The target is a lysozyme inhibitor from Xanthomonadaceae: MDRKLYLSSLFLVAMSGACLAGEKNGENWLVGTWVLCEDPDNSPKDSLQFNADGTGLSIRSKGNIELLHRHSGQDVQLLANANGYAIPIQLKASESFDKLMLYSEKTKNTSIYVRDDSPLAKDCSVK

The starting binder is a nanobody, numbered sequentially along its chain: QVQLQESGGGLVQAGGSLRLSCAASGNISSDDIMGWYRQAPGKEREFVAAITFKRSTIYADSVKGRFTISRDNAKNTVYLQMNSLKPEDTAVYYCASDLGRYWGQGTQVTVSS

The two are predicted to dock like this:
Amino acid sequence: MDRKLYLSSLFLVAMSGACLAGEKNGENWLVGTWVLCEDPDNSPKDSLQFNADGTGLSIRSKGNIELLHRHSGQDVQLLANANGYAIPIQLKASESFDKLMLYSEKTKNTSIYVRDDSPLAKDCSVK
Amino acid sequence: QVQLQESGGGLVQAGGSLRLSCAASGNISSDDIMGWYRQAPGKEREFVAAITFKRSTIYADSVKGRFTISRDNAKNTVYLQMNSLKPEDTAVYYCASDLGRYWGQGTQVTVSS
């Protein structure tokens, strides 16, 4: 194991231990704004905003949609309030937690979101 | 692996109140999003309210300001306080967990004019 990665892991564990009194569920990696980066389905463009309190928004030109969110490991679950219907959405984080992947059973394609402040956002295929 | 048991339904006059409960048992994640849905005869099931483990909520527009969802995480129980009830609220109310993976059997709410 790389010594830098080991020390970073120990640092993160120590930070997690110190923050247990102030943070209840470790949602800090998801919190923020994620932009659509790869979209093979040409879906309506959106950004996903996740707040630390479990609320969020799908931000679209046609109007925002309220979300609830939770995550466990790489699994992210959303509940979107769309026109009086609750739409469950499952996303999967990449192993480095720098991408959110939305798989469509209908099209068999995967859309990818990245953090808006990530270097990855500069190379997105979505304009 | 998750069982949901609703209770608290019944007959109530318009303007009245009811409190529904949903007790969950089995292998329940502490991060679960729980919710209430309802279905009137001849209509599709519709969303009513949902709540995260951290107690953040969303509501259908038709119930905002009248209904309150809450949860007791120690008891694995979710509540729906229904105030200012209208005949249009008449339905079977279902508790759901894990974004609709598990459903209760439903409890009838009937609001008479």
């Amino acid at each position: 194991m790389d010594r830098k990665l080991y020390l970073s892991s120990l640092f993160l564990v120590a930070m997690s231990g110190a923050c247990l009194a102030g943070e209840k569920n470790g949602e800090n990696w998801l919190v923020g704004t994620w932009v659509l980066c790869e979209d093979p389905d040409n879906s309506p463009k959106d950004s996903l905003q996740f707040n630390a309190d479990g609320t969020g928004l799908s931000i679209r030109s046609k109007g925002n949609i309220e979300l609830l969110h939770r995550h466990s490991g790489q699994d992210v679950q959303l509940l979107a309030n769309a026109n009086g219907y609750a739409i469950p959405i499952q996303l999967k984080a990449s192993e480095s937690f720098d991408k959110l992947m939305l798989y469509s059973e209908k099209t068999k394609n995967t859309s990818i979101y990245v953090r808006d402040d990530s270097p990855l956002a500069k190379d997105c295929s979505v304009k | 692996q998750v069982q949901l048991q609703e209770s608290g339904g019944g007959l109530v006059q318009a303007g009245g109140s009811l409190r529904l409960s949903c007790a969950a048992s089995g292998n329940i994640s502490s991060d679960d999003i729980m919710g209430w849905y309802r279905q009137a005869p001849g209509k599709e099931r519709e969303f009513v309210a949902a709540i995260t483990f951290k107690r953040s909520t969303i509501y259908a527009d038709s119930v905002k300001g009248r209904f309150t969802i809450s949860r007791d995480n120690a008891k694995n129980t979710v509540y729906l306080q229904m105030n200012s009830l209208k005949p249009e609220d008449t339905a079977v109310y279902y508790c759901a967990s894990d974004l609709g993976r598990y459903w209760g059997q439903g409890t009838q709410v009937t609001v008479s004019s």

All structures and effects on binding described here come from computation, not from experiment.

Round 1 makes S29P/I58M/G100E in the starting binder. Ser29 in CDR1 grazes the target's Arg70, Ile58 in CDR2 rests on its Leu68 and Leu79, and Gly100 in CDR3 has no lasting contact. The modelled interaction gets stronger, and this variant becomes the parent. Met58 keeps both leucines and adds the target's Glu66, Leu67 and Asn81, while Glu100 meets its Pro88. Pro29 stays marginal, and the binder's Lys64 loses a salt bridge to the target's Glu66. Longer side chains probably help by covering more surface, though no one mutation can be credited.

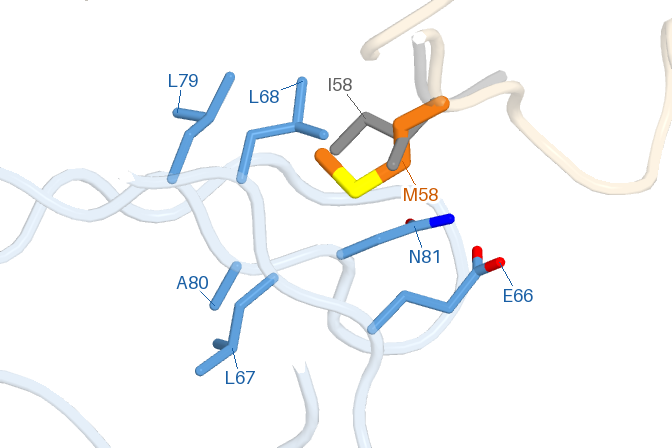
I58M beside target residues Glu66, Leu67, Leu68, Leu79 and Asn81, with the old side chain gray, the new one orange and the target blue. Dashes in these pictures mark polar contacts in a single prediction; the discussion ignores those that don't recur across predictions.

Round 2 tries D31M/I33P/A50L. In CDR1, Asp31 forms a salt bridge with the target's Arg70, and Ile33 lies across its Leu68, His69 and Arg70. Ala50 in CDR2 only brushes the target's two leucines. The variant is expected to be a much weaker binder. No reliable pose emerges, so new contacts cannot be read. Removing the charge pair and constraining the backbone with proline are both plausible causes.

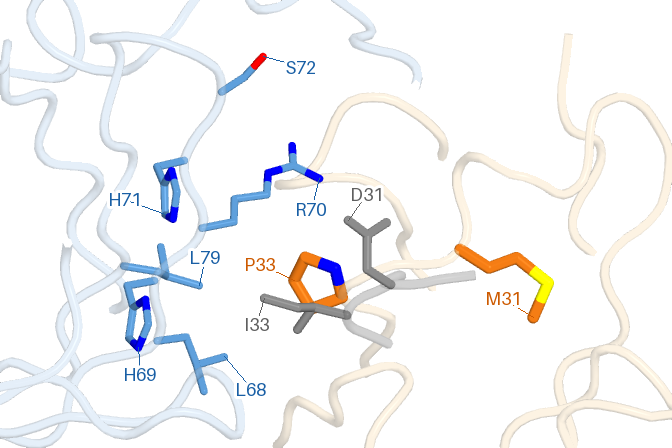
I33P and D31M near the target's Leu68, His69 and Arg70.

Round 3, D31N/A50T, again replaces the acid paired with the target's Arg70 and the alanine near its leucines. The modelled interaction weakens sharply, and the binder's placement is uncertain. Asparagine has nearly the shape of aspartate without the charge, which suggests that the salt bridge matters, but the branched threonine may also be responsible.

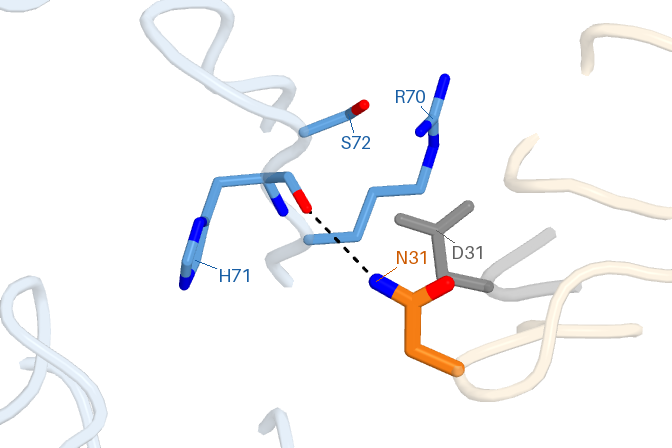
D31N with the target's Arg70, His71 and Ser72.

In round 4, I33T/T57E changes the isoleucine covering the target's Leu68 to Arg70 stretch and a CDR2 threonine that skims Leu68. Predicted binding is far weaker, again without a trustworthy pose. Threonine at 33 offers less hydrophobic surface, and Glu57 may bring an unwelcome charge near a leucine and the target's acidic residues. The two effects cannot be separated.

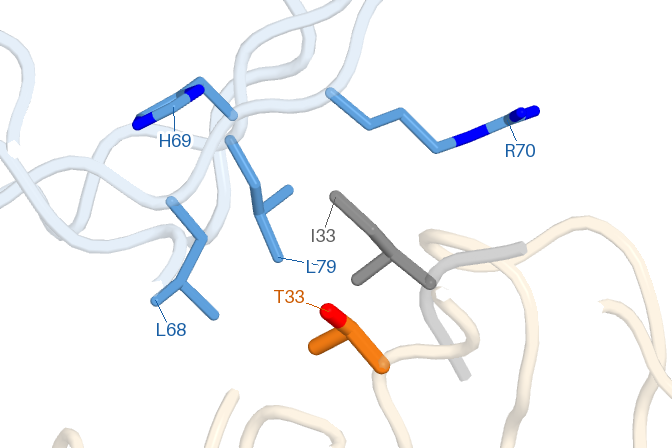
I33T beside the target's Leu68, His69, Arg70 and Leu79.

Round 5 tests K54L alone, at a CDR2 lysine that in the parent only grazes the target's loop residues Ala52 and Asp53. The modelled interaction is essentially unchanged, and the parent is kept. Leu54 finds no stable partner, while the binder's Lys64 regains its salt bridge to the target's Glu66. The lysine seems to contribute little despite the nearby acid.

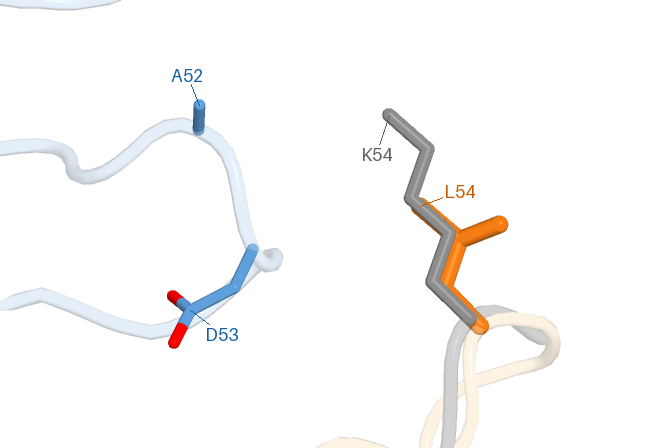
K54L next to the target's Ala52 and Asp53.

Round 6 combines K54Q/T57A, replacing that same lysine and the threonine at the edge of the target's Leu68. This is expected to be a much stronger binder, and it becomes the parent. Gln54 settles against the target's Asp53, and the binder's Thr52 gains a hydrogen bond to the Asp53 backbone and contact with the target's Gly54. Ala57 makes no steady contact, and Met58 lets go of the target's Leu67. CDR2 appears to seat better on the target loop, whether through the neutral polar glutamine, the smaller alanine or both.

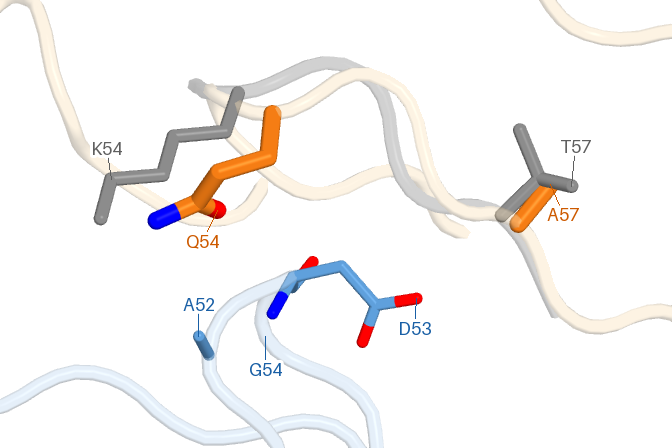
K54Q and T57A with the target's Ala52, Asp53 and Gly54.

Round 7 makes D32A in CDR1, where the aspartate lightly touches the target's Arg70 and Gln77. The modelled interaction gets stronger, and the mutation is carried forward. Ala32 merely brushes Arg70, so the contacts do not explain the gain. One possibility is that the aspartate was partly shielded from water without forming a good charge pair in return.

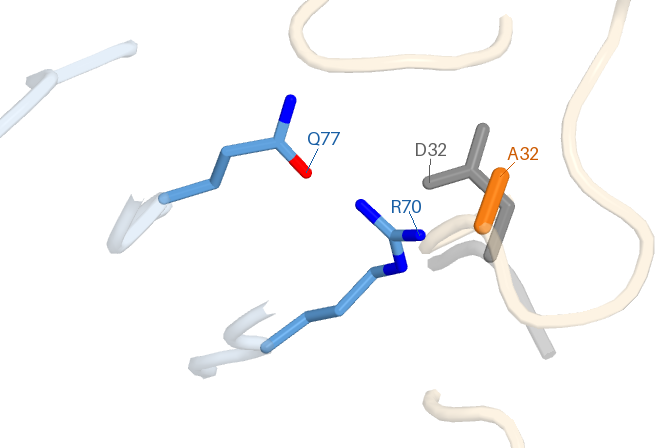
D32A near the target's Arg70 and Gln77.

Round 8 introduces L99R at a CDR3 leucine that sits against the target's Gln77, Leu78 and Pro88. Predicted binding weakens, and the parent stays. Arg99 leaves that patch and only grazes the target's Arg70. The binder's Asp98 gains a salt bridge to Arg70 and leans on Gln77, but Asp31 loses its backbone hydrogen bond to Arg70, and both Asp31 and Ile33 stop nestling against it. A positive charge near this arginine probably disturbs the grip of CDR1.

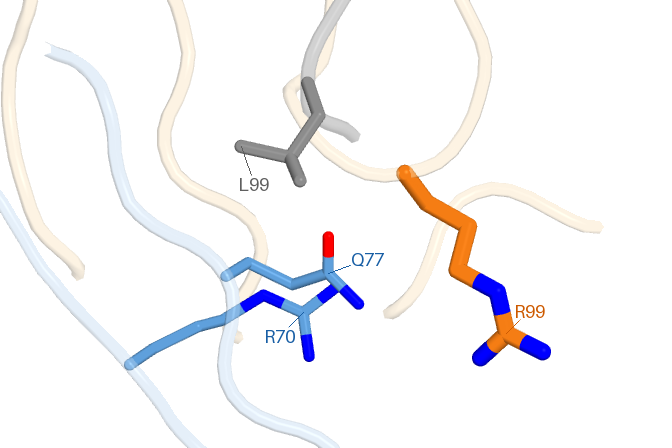
L99R with the target's Arg70 and Gln77, the old binder superimposed on the new pose.

Round 9 is I51W, at a CDR2 residue with only glancing contact to the target's Leu68. The variant is expected to be a far weaker binder. Trp51 engages Leu68 no better, while the binder's Thr52 loses its hydrogen bond to the target's Asp53 and Asp31 loses close contact with Arg70. Ile51 usually faces into the nanobody fold, so the bulky ring may displace the loops it supports.

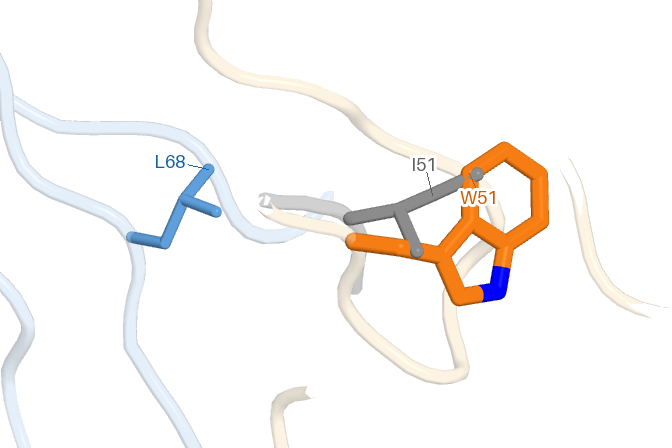
I51W beside the target's Leu68.

Round 10 alters CDR2 with T52L/Q54N/M58F. Thr52 bonds to the backbone of the target's Asp53 and touches its Gly54 and Leu68, Gln54 rests on Asp53, and Met58 spans Glu66, Leu68, Leu79 and Asn81. The modelled interaction gets much weaker, with no dependable pose. Leucine lacks the hydroxyl, asparagine has a shorter reach and phenylalanine is less adaptable than methionine, so any of them could spoil the fit.

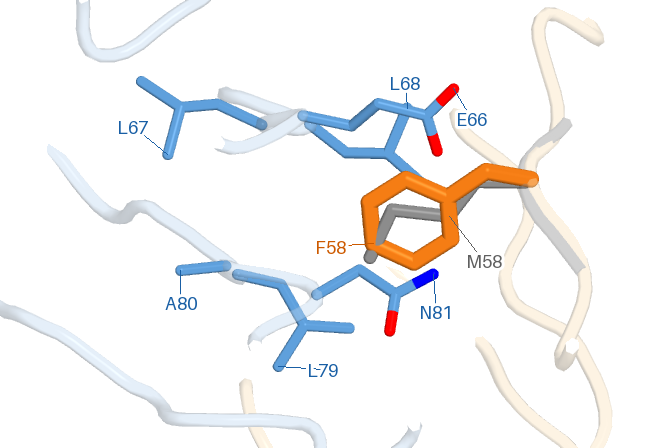
M58F among the target's Glu66, Leu68, Leu79 and Asn81, the variant superimposed on the parent's pose.

Round 11 applies D31S/A32W/I33Y to CDR1. Asp31 holds the target's Arg70 by salt bridge and backbone hydrogen bond, Ala32 brushes it, and Ile33 covers Leu68 through Arg70. A much weaker binder is predicted. The pose shifts: Trp32 spreads over the target's Leu68 to Arg70 and Gln77 to Leu79, Tyr33 moves to Leu79, and Ser31 disengages. The binder's Phe47 gains contacts at the target's Gly84 and Tyr85, and the Lys64 salt bridge returns, but Thr52 leaves the target loop and Tyr37 leaves Ala86. The aromatic rings seem to win their contacts at the expense of better ones.

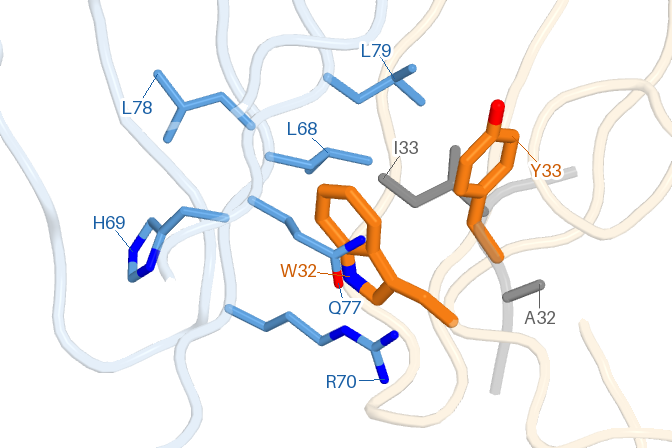
A32W and I33Y with the target's Leu68 to Arg70 and Gln77 to Leu79.

Round 12 pairs A50L/D98I. Ala50 sits just at the edge of the target's Leu68 and Leu79, and Asp98 in CDR3 hydrogen bonds to its Gln77. The modelled interaction gets weaker. Leu50 now presses on Leu68, Ile98 and Ile33 reach Leu79, and Glu100 forms a salt bridge with the target's Arg70. However, Met58 loses Leu79, Tyr37 loses Ala86, and Asp31 loses its backbone bond to Arg70. The added hydrophobic bulk appears to displace existing contacts while giving up a polar one.

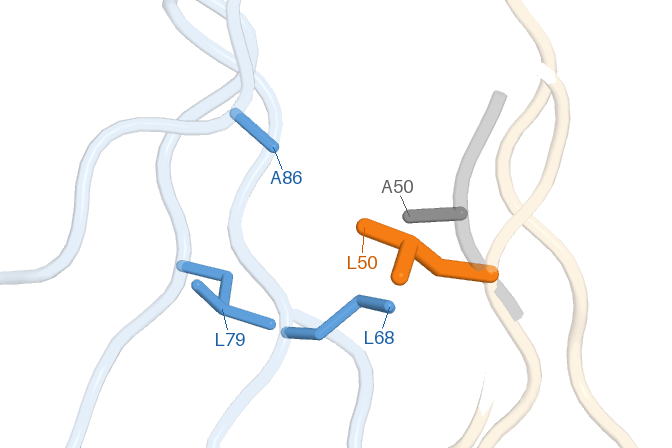
A50L near the target's Leu68, Leu79 and Ala86.

Round 13 makes E100D/R101I in CDR3, where Glu100 lies against the target's Pro88 and Arg101 skims its Gln90. This is expected to be a weaker binder. Asp100 only just reaches Pro88, Ile101 has no persistent contact, and the binder's Asp98 trades its bond to the target's Gln77 for a salt bridge with Arg70. The extra methylene of glutamate may be what covers the proline, though losing Arg101 could also rearrange the loop.

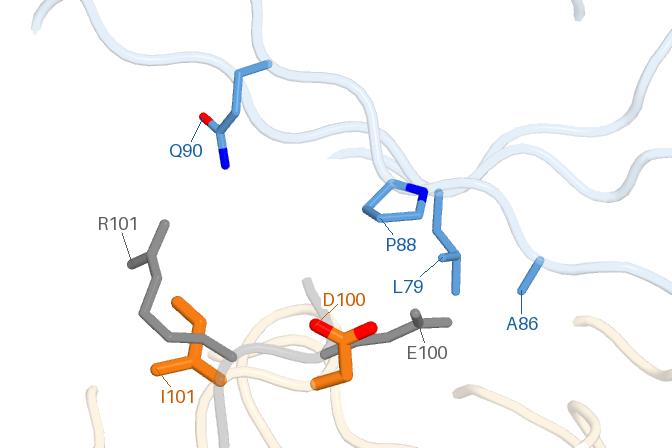
E100D and R101I with the target's Leu79, Ala86, Pro88 and Gln90.

Round 14 tries Y59N/L99A. Tyr59 in CDR2 makes a backbone hydrogen bond to the target's Asn81, and Leu99 contacts its Gln77, Leu78 and Pro88. Predicted binding holds about level, and the parent is retained. Asn59 only grazes Asn81, Ala99 keeps just Gln77, and the binder's Asp98 loses its bond to Gln77. The contacts do not explain this tolerance, but it suggests that round 8 suffered more from adding arginine than from removing leucine.

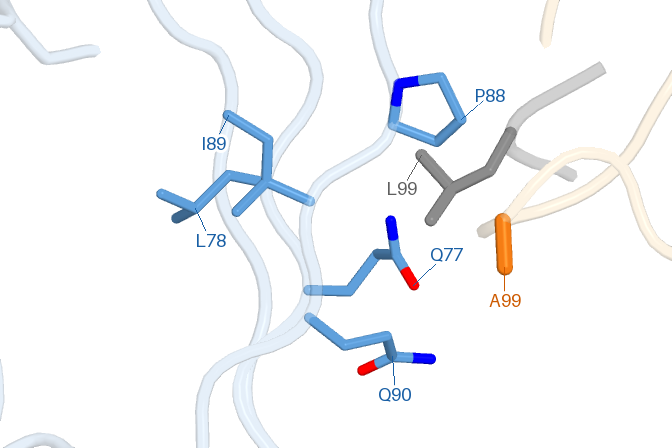
L99A beside the target's Gln77, Leu78 and Pro88.

Round 15 isolates T52Q, at the threonine that bonds to the target's Asp53 backbone and fits against its Gly54 and Leu68. The modelled interaction becomes far weaker. Gln52 bonds to the backbone of the target's His69 instead. The binder's Phe53 moves onto Asp53 and Gly54, Gln54 loses Asp53, Ile33 slides from Arg70 toward Leu79, and Glu100 leaves Pro88. The longer side chain probably cannot bond from the same position, so the interface rearranges around it.

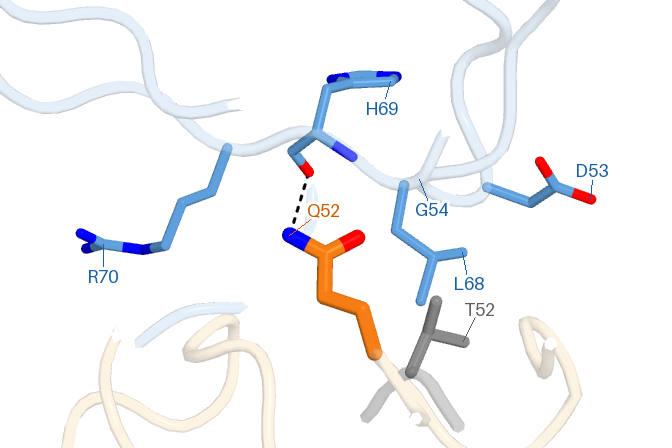
T52Q with the target's Asp53, Gly54, Leu68 and His69.

Round 16 makes I33S, replacing only the isoleucine that lies across the target's Leu68, His69 and Arg70. The result is expected to be a much weaker binder. It adopts a different pose, in which Ser33 touches only Leu68. Together with the proline, threonine and tyrosine variants, this suggests that a medium-sized aliphatic side chain here helps set the binder's orientation.

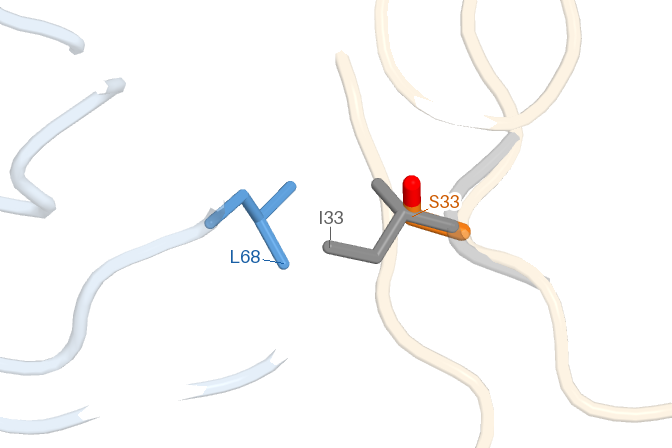
I33S near the target's Leu68, the old binder superimposed on the new pose.

The best design overall is the parent from round 7, carrying S29P/D32A/K54Q/T57A/I58M/G100E. Its interface is modelled with confidence, and it is expected to be a much stronger binder than the starting nanobody.

Its sequence is: QVQLQESGGGLVQAGGSLRLSCAASGNIPSDAIMGWYRQAPGKEREFVAAITFQRSAMYADSVKGRFTISRDNAKNTVYLQMNSLKPEDTAVYYCASDLERYWGQGTQVTVSS

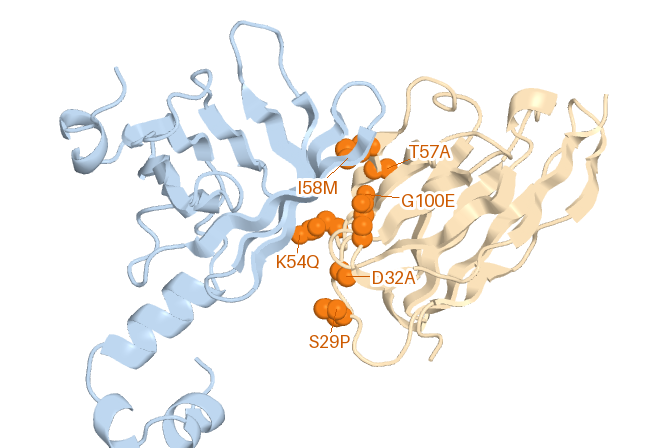
The whole final complex, with the target pale blue, the binder pale orange and side chains that differ from the start as orange spheres.

The predictions favor a binder that covers the target's strand surface around Leu68 and Leu79 while holding Arg70 and the Asp53 loop. The clearest requirements are aliphatic Ile33 across the target's Leu68 to Arg70 and short, hydrogen-bonding Thr52 at its loop. An acid at binder position 31, paired with Arg70, also appears important, although it is never changed alone. Flexible Met58 over the leucines, neutral polar Gln54, small Ala57 and Glu100 at the target's Pro88 are supported as parts of combinations, and Ala32 on its own. The binder's Tyr37 and Phe47 cover the target's Ala86 and Asp98 bonds to its Gln77, while Tyr59 and Leu99 look more tolerant of change.

The predictions disfavor tryptophan at binder position 51, longer side chains at 52, small polar residues at 33 and arginine at 99. Combinations that put aromatics at 32 and 33 or enlarge Ala50 also fare poorly. New contacts, even salt bridges, seem to be a poor trade when they loosen the hold of CDR1 on Arg70 or of CDR2 on the Asp53 loop.